The target is an antitoxin VbhA domain-containing protein from Alphaproteobacteria.

Target sequence: MPKSVYDRGLLKPADIAKLQRVFDEACRRREASPDSAEAREIALNLLALHNAGMIEEDMLMEAVGFRRLEPKSA

Starting nanobody, numbered sequentially along the chain: QVQLQESGGGLVQAGGSLRLSCAASGRSISYLTVGWYRQAPGKERELVATISSSGSTKYADSVRGRFTIARDNAKNTVYLQMNSLNPEDTAVYYCNARGFDIGVYGLTEYWGQGTQVTVSS

Here is the predicted structure of the unmutated complex.
């Protein structure tokens, strides 16, 4: 379990609501089922980004709203 | 947290129609998988219809062609239009929503209280 989930005392209800909105929209855009590994990755990334100081909803959405395309390994 | 409130149940004659409503609060249904389940006395609860966040629908074979699930995002409500009802459709109908709850980092299911549908012959 990610540490930020267990540190709910540091997340206010408004923070959780904001993360939920971004999560929901990101899953919709990426067509990720709520029970998928991709959905769990989005949630983990959002919690990590918010814990690292990215609190703006628009910035969070930009960070997780699309799948990251990785170049092939060299 | 999601709260679900069903309405629209009642007594109807065979061949008739009813429209069930499931009003949600706390979260937009456009990001949830919402469905209708039913349970007749002495039977297990069974899936009737679902509508995913993308709008994809699924129906139980026993209701295909007679029931239609739809959503109205502006009203945050999901409907089940039930046509050509027969006595075998008599049951308590439950609204269900499923979604990932970031606050608990996991899947969560939410259920309504149920609404009785009784189809008389």
């Amino acid at each position: 379990m990610p540490k930020s989930v267990y540190d709910r005392g540091l997340l206010k209800p408004a923070d959780i609501a904001k993360l939920q909105r971004v999560f929901d929209e990101a899953c919709r855009r990426r067509e990720a089922s709520p029970d998928s590994a991709e959905a769990r990755e989005i949630a983990l990334n959002l919690l990590a980004l918010h814990n690292a100081g990215m609190i703006e909803e628009d910035m969070l959405m930009e960070a997780v709203g699309f799948r990251r395309l990785e170049p092939k390994s060299a | 947290q999601v709260q679900l409130q069903e309405s629209g149940g009642g007594l109807v004659q065979a061949g008739g129609s009813l429209r069930l409503s499931c009003a949600a609060s706390g979260r937009s249904i456009s990001y949830l998988t919402v469905g209708w389940y039913r349970q007749a006395p002495g039977k297990e609860r069974e899936l009737v219809a679902t509508i995913s966040s993308s709008g994809s629908t699924k129906y139980a074979d026993s209701v295909r062609g007679r029931f239609t699930i739809a959503r109205d995002n502006a009203k945050n409500t999901v409907y089940l239009q039930m046509n050509s009802l027969n006595p075998e459709d008599t049951a308590v109908y439950y609204c269900n929503a499923r979604g990932f709850d970031i606050g608990v980092y996991g899947l969560t299911e939410y259920w309504g209280q149920g609404t009785q549908v009784t189809v008389s012959s």

Every structure and effect described here is a computational prediction about the binding interface, not a measurement.

Q: What happens if the binder's CDR3 takes I to L at position 102 and V to P at position 104?

A: Predicted affinity decreases sharply, and the variant cannot be placed reliably. In the starting design, our template, I102 lies against the target's L19, Q20, A43, L46 and L47 and makes a backbone hydrogen bond to Q20, while V104 has no regular partner. Leucine may fit this largely hydrophobic patch poorly, or proline may distort the loop.

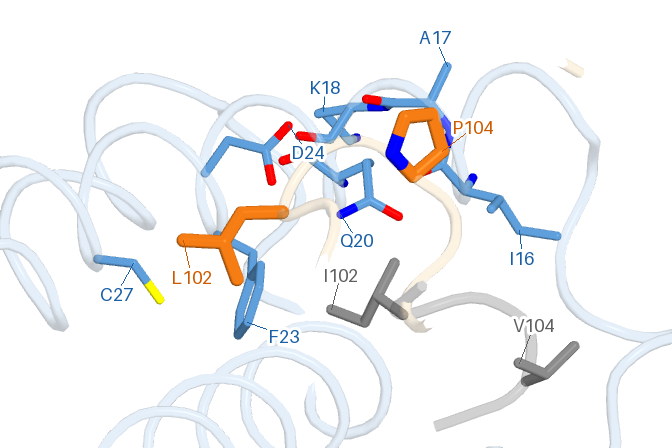
Substitutions I102L and V104P, overlaid on the template's pose near target Q20 and F23, with old side chains gray, new ones orange and target residues blue. Throughout, dashed lines are the polar contacts of just the one model drawn; the text goes by what most predictions agree on, which may be fewer bonds.

Q: What about L to F at position 32 in CDR1, with Y to L at position 105 and L to P at position 107 in CDR3?

A: Computed binding goes up, and this becomes the template. L105 still meets the target's A43 and L44, hydrogen-bonds to R40, and trades M1 for L47. P107 keeps target D35 but releases P34, while the binder's I102 exchanges L46 for F23. Position 32 has no consistent contact either way. No single substitution can be credited.

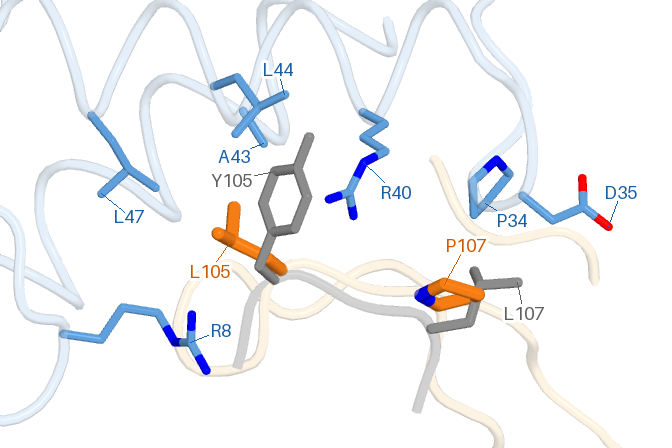
Y105L and L107P, with target P34, D35, R40, A43, L44 and L47.

Q: What does G to A at position 103, in CDR3, do?

A: Predicted affinity increases, so alanine is carried forward. G103 makes a backbone hydrogen bond to the target's R8, whereas A103 only grazes I16. Alanine may restrain the loop a little, but the contacts do not explain the gain.

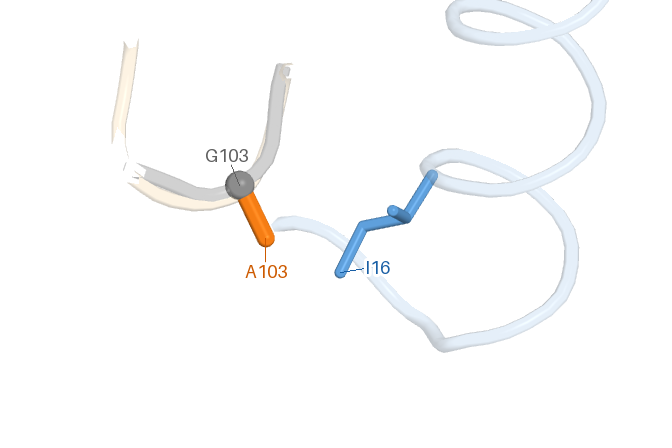
G103A beside target I16.

Q: Suppose CDR2 takes S to G at position 53 and S to I at position 54, and CDR3 takes F to Y at position 100?

A: Computed binding goes down, and the template stays. G53 gives up a faint contact with the target's R28, while I54 settles against E31. Y100 retains phenylalanine's contacts with F23, P34 and A43 and its backbone bond to Q20, but loses R40. The binder's L105 and P107 also let go of A43 and D35. The added hydroxyl may suit this nonpolar site poorly, though the CDR2 substitutions could equally be responsible.

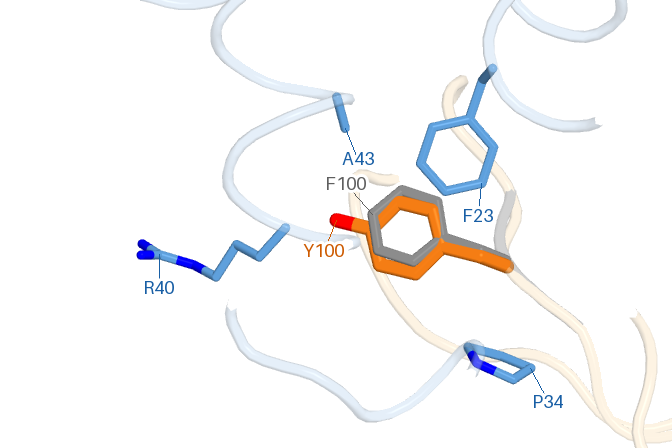
F100Y among target F23, P34, R40 and A43.

Q: How does the design respond to S to D at position 54 and V to R at position 104?

A: Predicted affinity increases, and both substitutions enter the template. D54 only brushes the target's E31, and R104, like valine, has no lasting contact. The visible change is in CDR1: S30 now rests on target R28, and Y31 leaves E25 and R28, gaining F23 and a hydrogen bond to D24. The benefit may therefore be indirect, through a better seating of that loop.

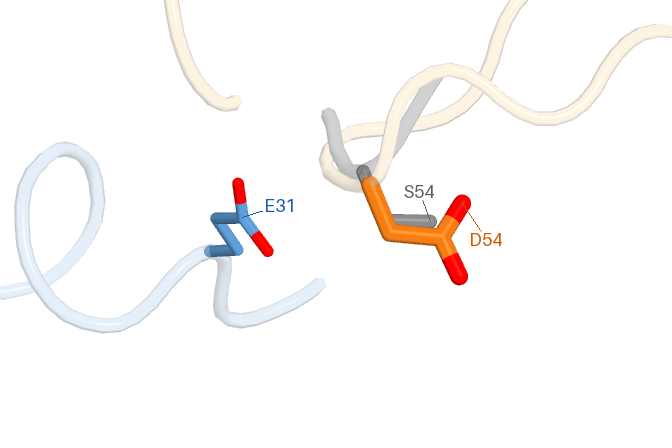
S54D near target E31, with the earlier binder overlaid on the variant's pose.

Q: What follows from Y to K at position 31, in CDR1?

A: Computed binding goes down steeply, with no dependable pose, so tyrosine stays. Y31 covers the target's F23, D24, C27 and P34 and hydrogen-bonds to D24. Lysine could in principle pair with that aspartate, but a thin, flexible chain probably cannot replace the broad face of the ring.

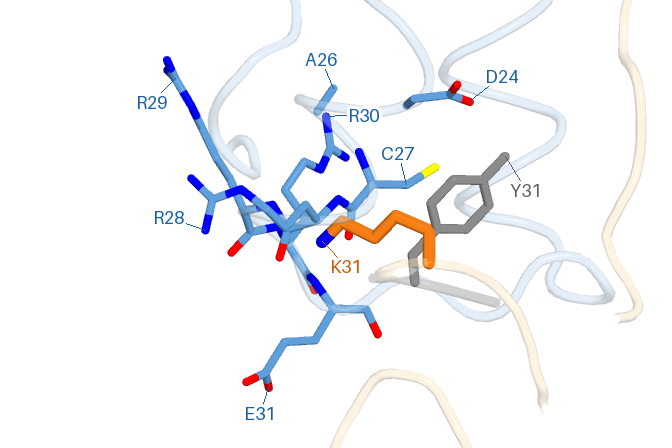
Y31K overlaid on the template's pose, near target D24, C27 and R28.

Q: And S to Y at position 30, together with I to T at position 102?

A: The result is a large decrease in predicted affinity and no trustworthy placement; we keep the template. The binder's S30 sits against target R28, where tyrosine may be too bulky. Threonine keeps isoleucine's branching but brings a hydroxyl and less nonpolar surface to target L19, F23 and A43. Either could do the damage.

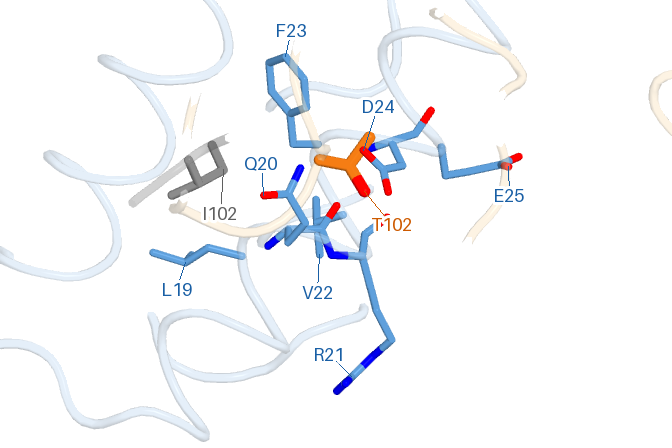
I102T overlaid on the template's pose, near target L19, Q20 and F23.

Q: What if CDR2 takes S to W at position 53?

A: Computed binding goes down, so serine remains. In this template, S53 hydrogen-bonds to the backbone of the target's E31 and S33. Tryptophan spreads across that loop from E31 to P34 but makes neither bond. The binder's I102 regains target L46, yet S30 loses R28, Y31 loses its bond to D24, and R98 no longer lies against D35. Extra surface apparently does not repay the lost polar fit.

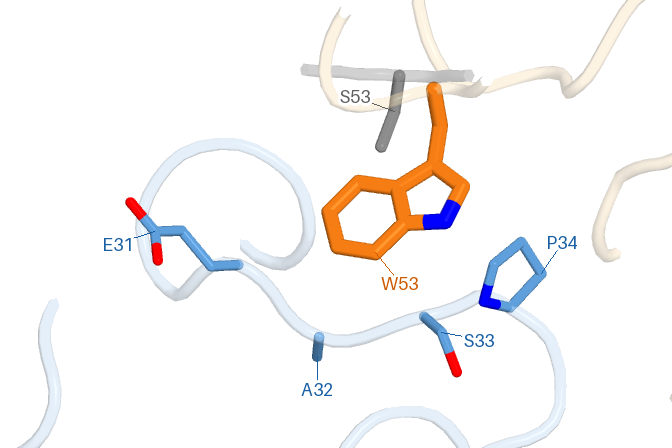
S53W with target E31, A32, S33 and P34, the earlier binder overlaid on the variant's pose.

Q: What comes of Y to D at position 31 and R to W at position 104?

A: Predicted affinity decreases greatly, the pose becomes uncertain, and neither is kept. Aspartate removes the ring that covers target F23, C27 and P34, and would put a negative charge near D24. That is a plausible cause, but the loss of R104, which has no regular partner, may also contribute.

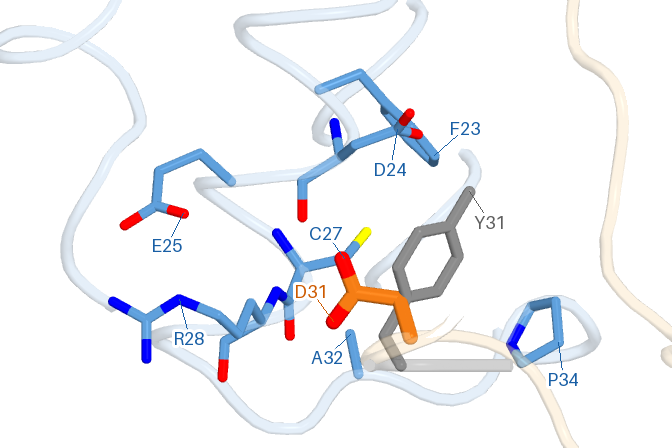
Y31D overlaid on the template's pose, near target F23, D24, C27 and P34.

Q: What is the effect of Y to I at position 31 and F to I at position 100?

A: Down goes computed binding, by a wide margin, and no reliable pose emerges. The template holds. Both of its rings touch the target's F23 and P34, and F100 also reaches A39, R40 and A43. Isoleucine is hydrophobic but shorter, and cannot make Y31's side-chain bond to D24. Greasiness alone seems insufficient for at least one of these positions.

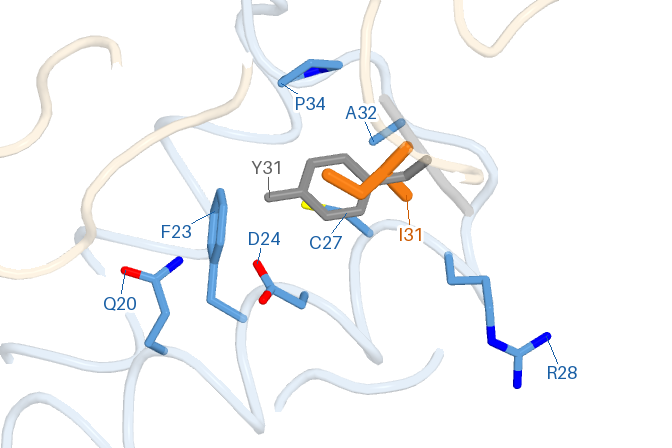
Y31I with target F23, D24, C27 and P34.

Q: Consider D to R at position 54, in CDR2. What happens?

A: Predicted affinity decreases sharply, so D54 stays. Where aspartate hardly reaches the target's E31, arginine lies against it and forms a salt bridge. But the binder's S30 loses R28, and Y31 moves onto R28, giving up F23 and its bond to D24. An exposed salt bridge is often worth little, and this one seems to come at the expense of CDR1's fit.

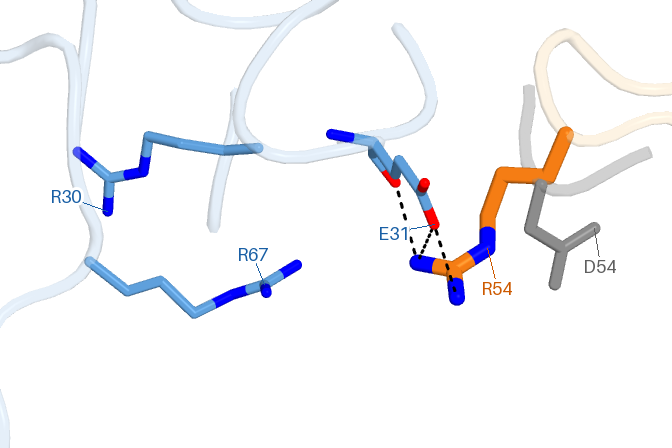
D54R with target R30, E31 and R67.

Q: What about R to M at position 104, in CDR3?

A: Computed binding goes down a long way, and arginine is retained. R104 has no consistent partner, while methionine touches the target's K3 and the neighbouring A103 settles on I16. Meanwhile the binder's R98 and P107 both stop pressing on target D35. Position 104 may influence how the whole loop sits, though the contacts only partly explain so large a loss.

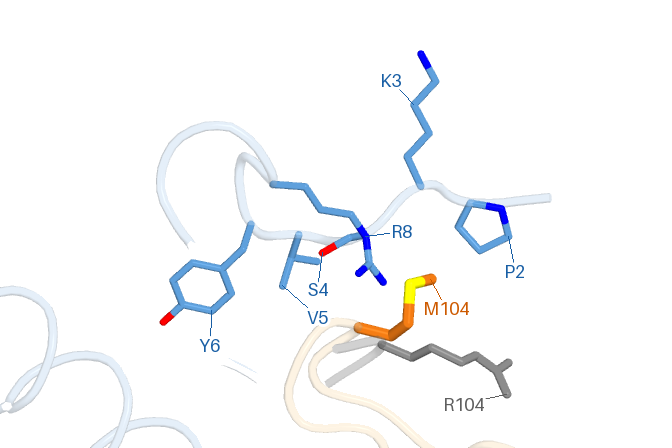
R104M beside target P2, K3, Y6 and R8.

Q: How do D to N at position 54 and D to G at position 101 fare?

A: There is a large decrease in predicted affinity, leaving the template unchanged. Before and after, position 54 just skims the target's E31 and position 101 just skims Q20. The losses lie elsewhere: the binder's S30, R98 and F100 no longer rest on R28, D35 and A39, respectively. Removing the negative charges, or loosening CDR3 with glycine, may unsettle these neighbours.

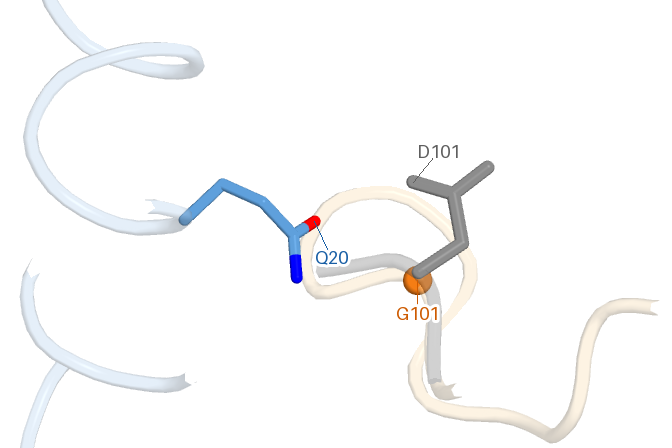
D101G near target Q20.

Q: What happens with L to Y at position 105, which restores the starting residue?

A: Computed binding goes up, giving a new template. Leucine contacts the target's Y6, A43, L44 and L47 and hydrogen-bonds to R40 through the main chain. Tyrosine keeps A43 and L44 and bonds to R40's backbone, while dropping Y6 and L47; the binder's F100 also loses A39. The ring may fit this helix surface better, although the contacts alone would not suggest it. The earlier gain that included leucine here may have come from its companion substitutions.

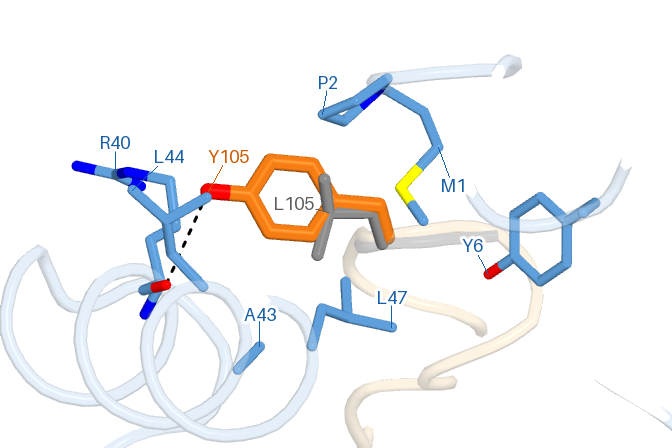
L105Y with target Y6, R40, A43, L44 and L47.

Q: What about another reversal, A to G at position 103?

A: Predicted affinity is essentially unchanged, and the template keeps alanine. A103 now makes a backbone hydrogen bond to the target's Y6, whereas glycine only brushes I16. That bond seems dispensable, and alanine's earlier advantage appears to depend on the surrounding sequence.

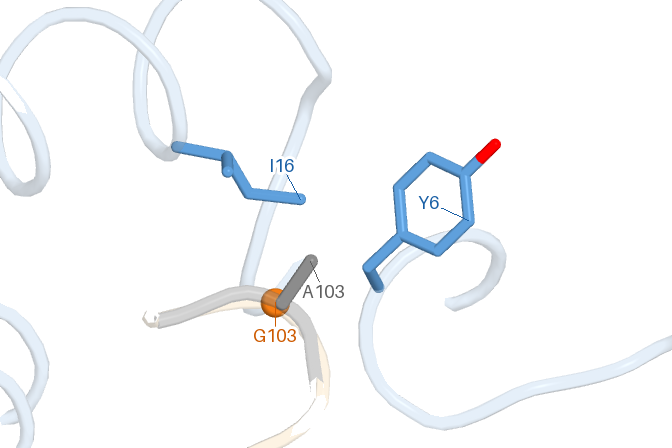
A103G near target Y6 and I16.

Q: What do S to T at position 53 and A to H at position 103 do together?

A: Computed binding goes down heavily, and neither is adopted. T53 touches the target's P34 but lacks serine's bonds to the E31 and S33 backbone. H103 leans on I16 and loses the bond to Y6. The binder shifts: its S30 leaves R28, and its Y31 loses F23 and the bond to D24. Extra bulk at either site could be pushing it out of place.

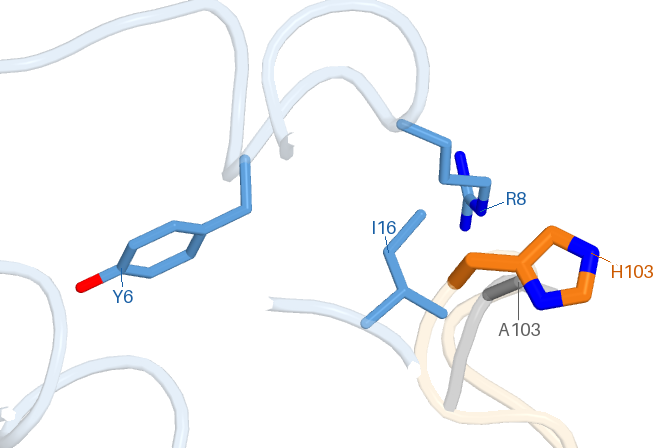
A103H with target Y6, R8 and I16.

Q: What follows from R to P at position 27, Y to R at position 31 and D to N at position 101?

A: Predicted affinity decreases drastically, with no credible pose, and the template stands. The binder's R27 lies on target Q20 and forms a salt bridge with D24, which proline cannot do. Arginine at 31 removes the ring from F23, C27 and P34, while D101 has only a glancing contact with Q20. Losing both CDR1 links to D24 is a likely cause, though no substitution is isolated.

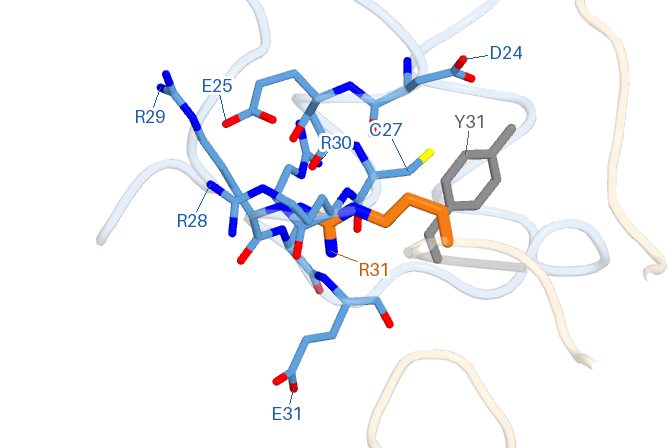
Y31R overlaid on the template's pose, near target D24, C27 and R28.

The best design is the template made by restoring Y105. It carries L to F at position 32, S to D at 54, G to A at 103, V to R at 104 and L to P at 107. Its interface is modelled with confidence, and its predicted affinity is far higher than the starting nanobody's.

Final sequence: QVQLQESGGGLVQAGGSLRLSCAASGRSISYFTVGWYRQAPGKERELVATISSDGSTKYADSVRGRFTIARDNAKNTVYLQMNSLNPEDTAVYYCNARGFDIARYGPTEYWGQGTQVTVSS

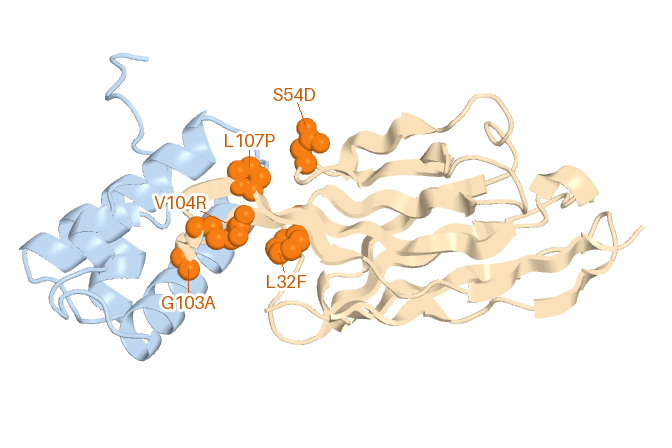
The whole final complex, with the target pale blue, the binder pale orange and side chains that differ from the start as orange spheres.

For this target, the predictions favor a hydrophobic centre covering its F23, P34 and A43. The binder supplies tyrosine at 31, whose ring also comes with a hydrogen bond to D24, and phenylalanine at 100 and isoleucine at 102, both with backbone bonds to Q20. Every variant altering these residues loses computed binding, though only position 31 is tested alone. At 105, tyrosine is preferred to leucine against target A43 and L44.

Around that centre, the predictions favor well-placed polar groups: binder R27 and R98 form salt bridges with target D24 and D35, S30 rests on R28, and a small serine at 53 bonds to the backbone of E31 and S33. Alanine or glycine serves at 103, and P107 lies against target D35. The binder's D54 and R104 are worth keeping despite touching little. Avoid removing the central rings, enlarging position 53, or pursuing a new salt bridge or nonpolar contact at the rim when it displaces CDR1 or loosens the hold on target D35.